Side-chain requirements of a minibinder against a cupin protein

A surface that mixes carboxylates, histidines and prolines poses a difficult chemical problem: its polar groups are well solvated, and a binder must compensate for the water it displaces while fitting small, scattered nonpolar patches. The site considered here, formed by strands and loops of a cupin type-2 domain-containing protein, is such a surface. All structures and binding outcomes described are computed, and none has been measured.

Target sequence: MVSLQSLDDLEGEPHAELFPGEEPQTIRLSLDEGEEIAPHQHPDRQIVFHQLSGAVDVTLGEETYELSPGDVARFDGDQYVSPKARSDSEALLVLAPREE

Starting binder, a three-helix design of 68 residues: GRRERIRRIYRRFLAVSREKRAEQAKTPKMERFFEDMARRMRRRYEEALRGGDPDYFERLVDHALNLV

The two are predicted to dock like this:
């Protein structure tokens, strides 16, 4: 059995869940140009952040990383993360369990 | 039992989401996000009371709270 979801069919901004209640949690992030999400954590998770369109600056703690379409970043959710869109942007995030 | 566990999970959602909204909903878009999340979770809660699996409902709640 496969769960199949098209990103364009989702509702919700800035976050929309692709497969509610299913692991790993999978999220579409949609930000308008200049929009940012306040620093926050995803405890006990590791994050795969796949930039799909537009450009985003992702701040992890005190470091900022520029992501362009096609870039994929992986980072620990125990640190504070804050994305800020340089242009209208979409990204796919997967929140996977962390090893202890 | 089952319904009481579902009610406890929902009460936790209400408490935690209220705290997160107070800390994070600084724009109309974020206020609307929290309002939409609450509305969807109320619907899921009512469905869960009608015979849903508490473990599944808890995952829905945890995932929603982990968006913010």
């Amino acid at each position: 059995m496969v769960s199949l979801q098209s990103l364009d069919d989702l509702e919700g901004e800035p976050h929309a869940e692709l497969f509610p209640g299913e692991e790993p949690q999978t999220i579409r992030l949609s930000l308008d140009e200049g929009e940012e999400i306040a620093p926050h954590q995803h405890p006990d998770r590791q994050i795969v952040f796949h930039q799909l369109s537009g450009a985003v600056d992702v701040t992890l703690g005190e470091e900022t990383y520029e992501l362009s379409p096609g870039d994929v970043a992986r980072f620990d959710g125990d640190q504070y993360v804050s994305p800020k869109a340089r242009s209208d942007s979409e990204a796919l995030l997967v929140l996977a369990p962390r090893e202890e | 039992g089952r319904r009481e566990r579902i009610r406890r999970i929902y009460r936790r959602f209400l408490a935690v989401s209220r705290e997160k909204r107070a800390e994070q909903a600084k724009t109309p878009k974020m206020e609307r996000f929290f309002e939409d999340m609450a509305r969807r979770m109320r619907r899921r809660y009512e469905e869960a009371l009608r015979g849903g699996d508490p473990d599944y409902f808890e995952r829905l709640v945890d995932h929603a709270l982990n968006l913010v």

Each mutant is made from, and compared with, the best design so far, called the reference. Replacements always refer to the binder and are carried forward only when the mutant becomes the reference.

In M30H+Y56H+L60E, the original M30 of helix 2 rests on target P14, while in helix 3 Y56 grazes target P20 and G21 and L60 lies against P20. Predicted binding is essentially unchanged, and the starting design remains the reference. H30 keeps the proline contact and hydrogen-bonds to target E35, whereas E60 leaves P20 and only brushes G21. A gain and a loss may cancel.

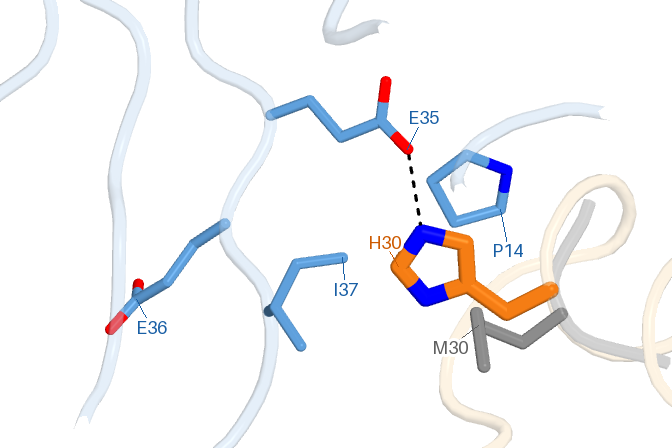
M30H near target P14, E35 and I37, with the old side chain gray, the new one orange and target residues blue. These views use one predicted model apiece and draw its polar contacts as dashes; the discussion ignores those that don't recur across predictions.

Y56F+N66E alters the lightly engaged Y56 together with N66, also in helix 3, which hydrogen-bonds to target Q25 and has a backbone hydrogen bond with target H42. The pair is predicted to strengthen binding, and this mutant becomes the reference. F56 settles against target G21, and E66 hydrogen-bonds to H42 while contacting target L95. Closer packing may explain the gain, although neither replacement is isolated.

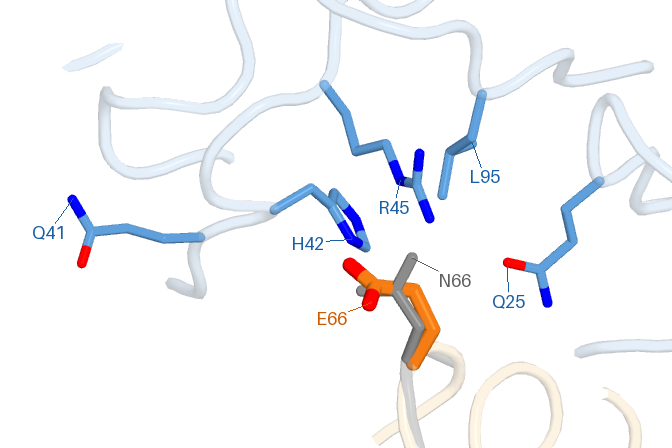
N66E with target Q25, H42, R45 and L95.

R8E+H63N+E66D shortens the new glutamate and replaces R8, a helix 1 residue without a lasting target contact. It also removes H63 of helix 3, which lies against target G21, E22 and Q25, hydrogen-bonds to E23 and makes a backbone hydrogen bond with Q25. The predicted loss is large. No reliable binding geometry emerges, possibly because the shorter side chains at 63 and 66 cannot reach their former partners.

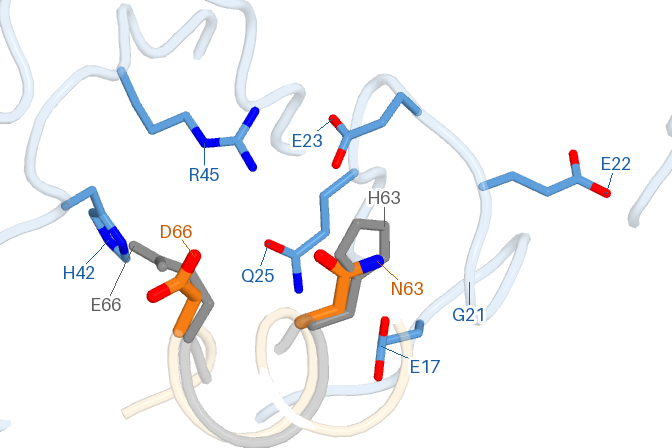
H63N and E66D among target G21, E23, Q25, H42 and R45.

K29W+F33S+H63K changes the same histidine and two helix 2 residues: K29, salt-bridged to target E13, D32 and E35, and F33, which covers target P14 and H15. The combination is predicted to destabilize the complex severely, and the binder cannot be placed with confidence. Charge pairing, aromatic packing and the histidine's hydrogen bonds are all at risk, so the damage cannot be apportioned.

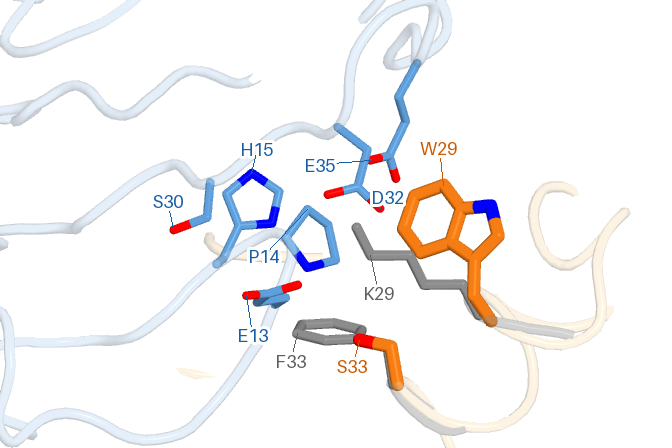
K29W and F33S, superimposed on the reference pose, beside target E13, P14, H15, D32 and E35.

F33K+A64Y exchanges the ring over target P14 and H15 for a lysine and enlarges A64, a helix 3 residue in marginal contact with target E17. The modelled interface deteriorates sharply, leaving no dependable pose. Lysine probably substitutes poorly for a flat nonpolar surface, and tyrosine may not fit where alanine does.

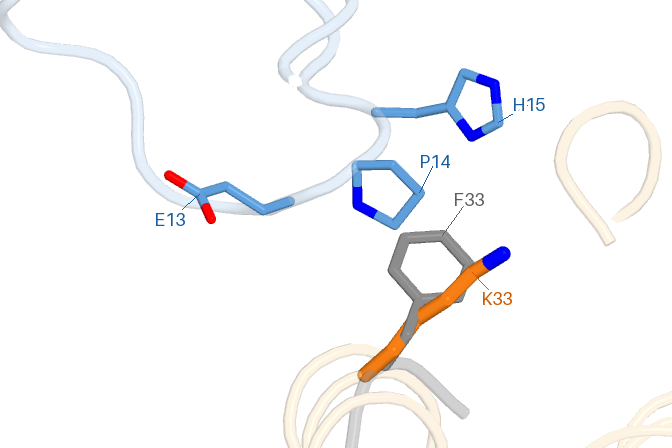
F33K beside target E13, P14 and H15.

E58D+E66D+L67Q lies wholly in helix 3. E58 has no persistent partner, E66 meets target H42 and L95, and L67 nestles against target H15, E17 and I27, with a backbone hydrogen bond to H15. This mutant is predicted to weaken binding. Q67 retains the leucine's contacts except I27, while D66 leaves L95, forms a backbone hydrogen bond with H42 and pairs with target R45. The new salt bridge apparently does not repay the lost nonpolar packing.

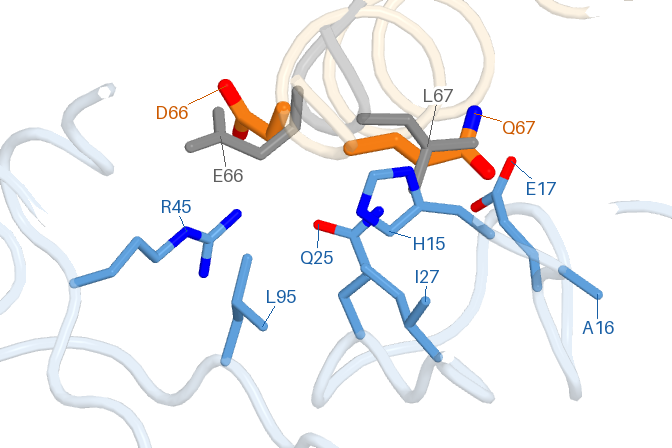
L67Q and E66D with target H15, E17, I27, R45 and L95.

R11E+H63N+E66D again replaces the histidine beside target G21 to Q25 and the glutamate beside target H42, now with a charge reversal at R11, a helix 1 residue lacking steady contacts. The result is a predicted loss, with an uncertain binding geometry. The replacements shared with R8E+H63N+E66D are the likeliest cause, but no contacts are available to explain why this loss is milder.

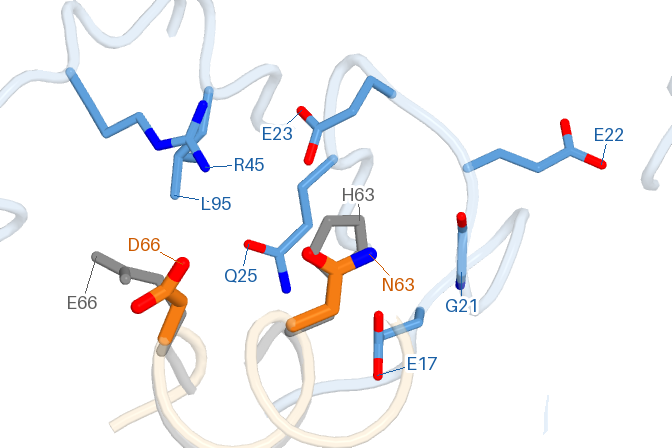
H63N and E66D near target G21, E23, Q25, R45 and L95.

M30Q+H63Y puts an amide in place of the methionine on target P14 and a larger ring in place of the histidine bonded to target E23. The complex is predicted to be less stable. Q30 disengages, and Y63 preserves the hydrogen bonds but loses target E22. Elsewhere, binder E66 gains a salt bridge to target R45, and binder L67 loses its backbone bond to target H15. The bulkier ring may shift helix 3, though the lost methionine contact could matter as much.

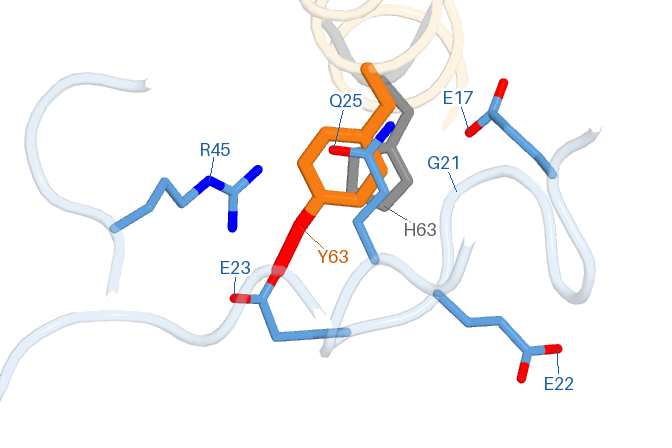
H63Y with target G21, E22, E23 and Q25.

E66N+V68F restores asparagine at the position touching target H42 and L95 and enlarges the terminal V68, which has no stable contact. The modelled interface improves, making this mutant the reference. F68 lies against target P14, H15 and I37, and N66 hydrogen-bonds to target Q25 and H42. In addition, binder Q24 contacts target A38 and bonds to its backbone, and binder H63 bonds to the backbone of target G21. The ring plausibly anchors the terminus on a patch that valine cannot cover.

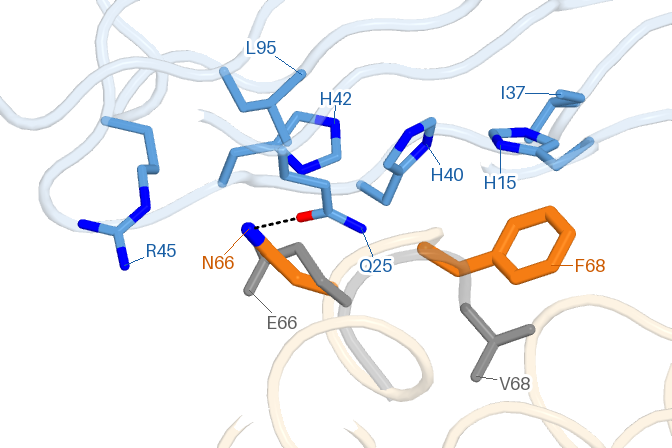
E66N and V68F among target H15, Q25, I37, H40 and H42.

S17L+F68V changes binder S17, a helix 1 residue with no regular partner, and withdraws the ring from target P14, H15 and I37. Binding is predicted to weaken greatly. Neither new residue engages the target, and although binder L60 gains contact with target G21, the recently acquired interactions of Q24 and H63 disappear. Since position 17 stays out of contact, the missing phenylalanine is the probable cause.

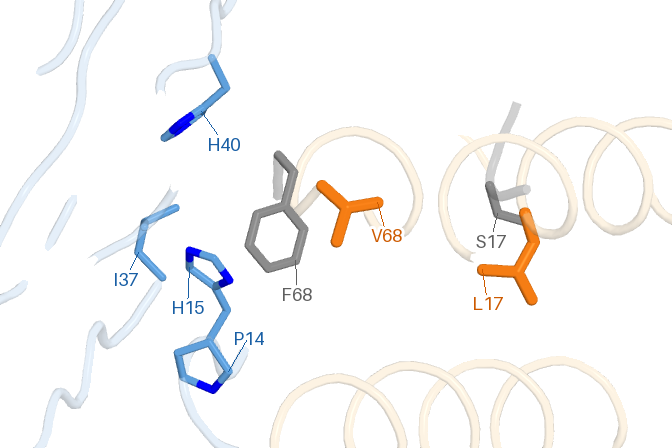
F68V and S17L, shown with target P14, H15, I37 and H40.

Q24M+K29Q replaces the helix 1 glutamine bonded to target A38 and the lysine paired with target E13, D32 and E35. A large predicted loss follows. M24 touches target A38 and H40 without the hydrogen bond, Q29 holds only a hydrogen bond to E35, and binder F68 also reaches H40. The added packing seems a poor exchange for the polar interactions, particularly the salt bridges that a neutral amide cannot form.

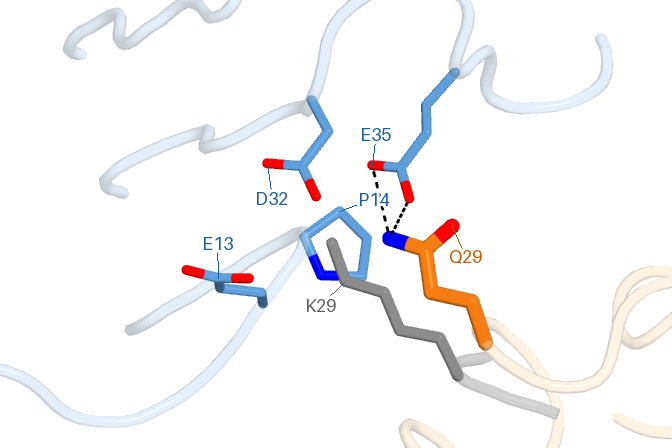
K29Q facing target E13, D32 and E35.

K29E+N66L reverses the charge at that acidic cluster and substitutes leucine for the asparagine bonded to target Q25 and H42. These replacements are predicted to destabilize the complex greatly, and no convincing pose is found. E29 is presumably repelled by the target's carboxylates, while leucine offers no side-chain hydrogen bonds.

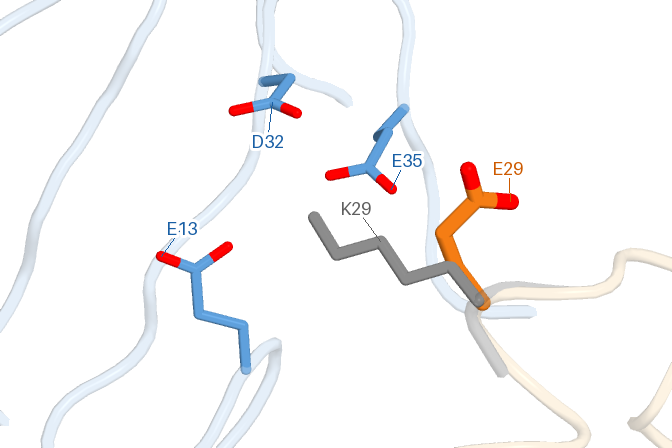
K29E, overlaid on the reference pose, with target E13, D32 and E35.

K29E+L60I+H63D combines the same reversal with changes to the leucine on target P20 and the histidine bonded to target G21, E23 and Q25. Predicted binding falls steeply, and the binder's placement is unresolved. Both new carboxylates would face acidic parts of the target, which makes repulsion a reasonable explanation. The effect of I60 cannot be separated.

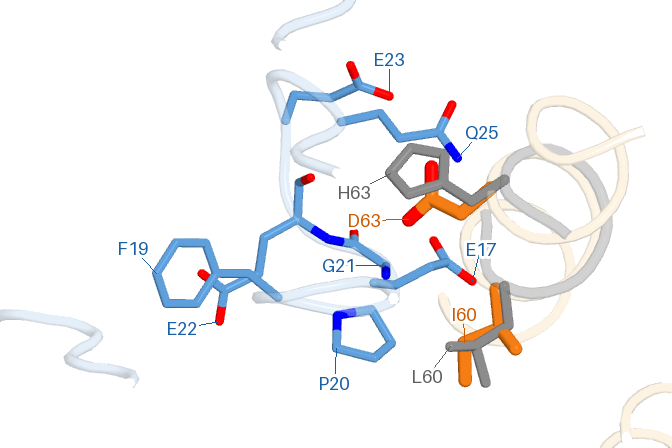
H63D and L60I, laid onto the reference pose, near target P20, G21, E22, E23 and Q25.

F56H+F68V removes the phenylalanine on target G21 and the one on target P14, H15 and I37. The modelled interface deteriorates markedly. H56 only skims G21, V68 has no lasting contact, and binder Q24 again releases target A38. The resemblance to S17L+F68V points to the terminal ring as the main factor.

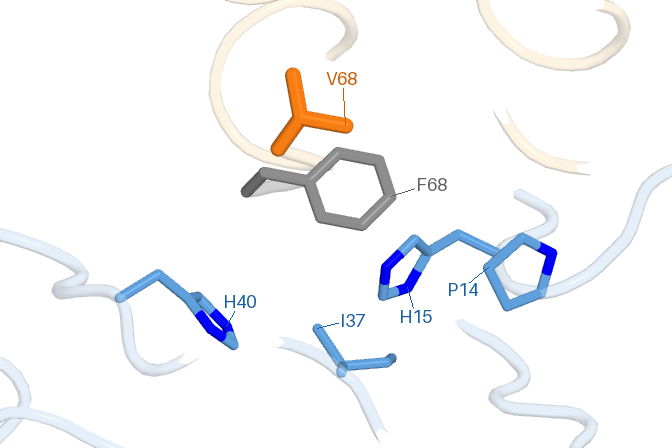
F68V beside target P14, H15, I37 and H40.

R7E+F56H+V61A repeats the replacement at target G21, accompanied by changes to R7 in helix 1 and V61 in helix 3, neither in steady contact with the target. The outcome is a predicted gain, and all three replacements enter the reference. H56 lightly touches target P20 and G21, E7 and A61 remain unengaged, and binder L60 extends onto G21. These contacts do not readily explain the gain, but the tolerance of H56 here further implicates F68V in the preceding loss.

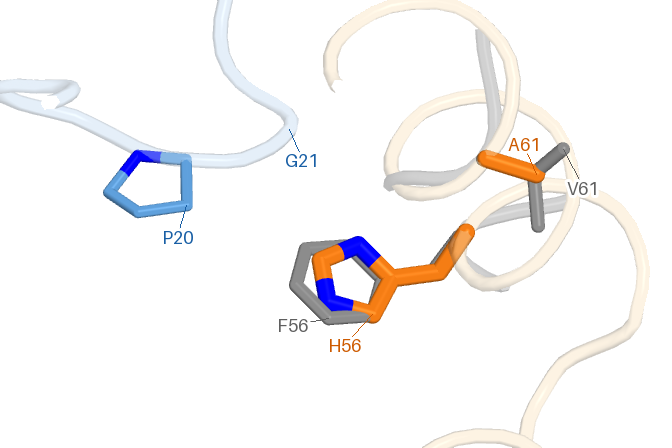
F56H and V61A with target P20 and G21.

K29L+F33Y+R44E alters helix 2, where K29 pairs with the acidic cluster, F33 now contacts target E13, P14 and H15, and R44 grazes target P20. It is predicted to weaken binding substantially. L29 lies against target E13, P14 and E35 without salt bridges, Y33 loses E13, and E44 is out of contact. Binder F68 gains target H40, but H63 loses its bond to target G21, and L67 loses both its bond to target H15 and its contact with E17. Loss of the lysine's charge is a likely contributor, with effects that may spread to helix 3.

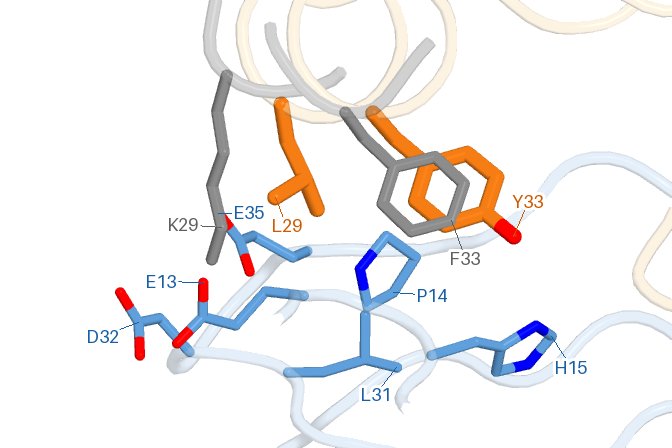
K29L and F33Y among target E13, P14, H15, D32 and E35.

R11E+R43Q+F68V changes two arginines without regular target partners, in helices 1 and 2, and the ring on target P14, H15 and I37. The predicted loss is again large. E11 and Q43 make no steady contacts, V68 scarcely reaches target H15 and H40, and binder Q24 detaches from target A38. That detachment accompanies every F68V mutant, suggesting that the ring helps hold helix 1 against the target.

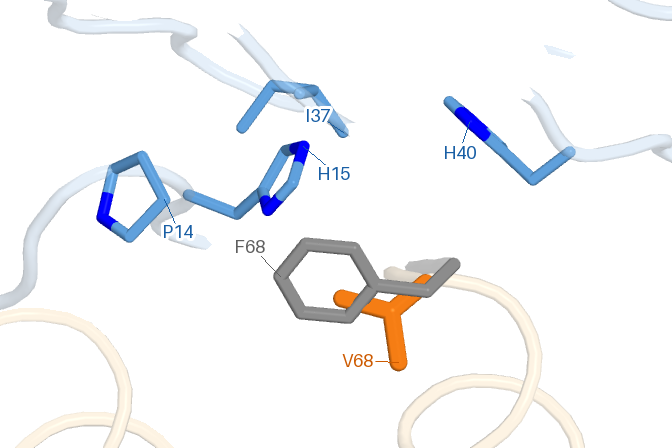
F68V near target P14, H15, I37 and H40.

The best design overall is the reference produced by R7E+F56H+V61A. It differs from the starting binder by R7E+Y56H+V61A+V68F, has a confidently modelled interface and is predicted to bind far more strongly.

Final binder sequence: GRRERIERIYRRFLAVSREKRAEQAKTPKMERFFEDMARRMRRRYEEALRGGDPDHFERLADHALNLF

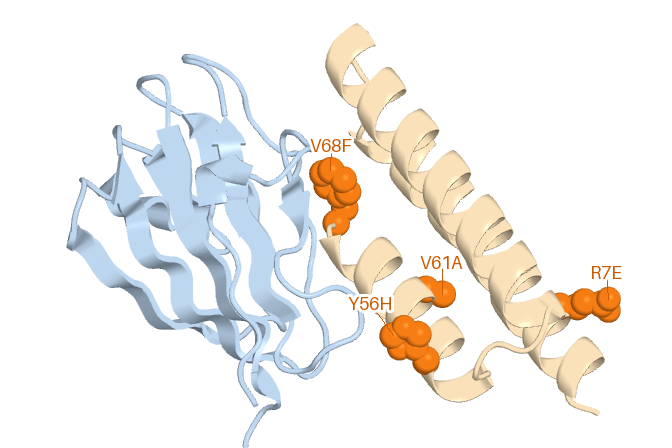
The whole final complex, with the target pale blue, the binder pale orange and side chains that differ from the start as orange spheres.

For this target, the predictions favor a positive charge at binder position 29, where lysine meets target E13, D32 and E35, and a large aromatic residue at 68, where phenylalanine covers target P14, H15 and I37. They also favor histidine at 63, which combines packing and hydrogen bonding along target G21, E22, E23 and Q25. Nonpolar side chains support these positions: M30 and F33 on target P14, L60 on target P20 and G21, and L67 reaching target I27. Glutamine at 24 supplies a hydrogen bond to the backbone of target A38. Position 66 accommodates asparagine or glutamate beside target H42, and position 56 accepts more than one kind of ring.

The predictions disfavor neutralizing or reversing the charge at 29, shrinking 68 to valine, and placing polar residues at 33 or 67. Every mutant that replaces H63 or carries aspartate at 66 also gives a predicted loss. Because the replacements come in groups, these preferences are inferences, firmest at 29, 63 and 68, where the same pattern recurs in different combinations.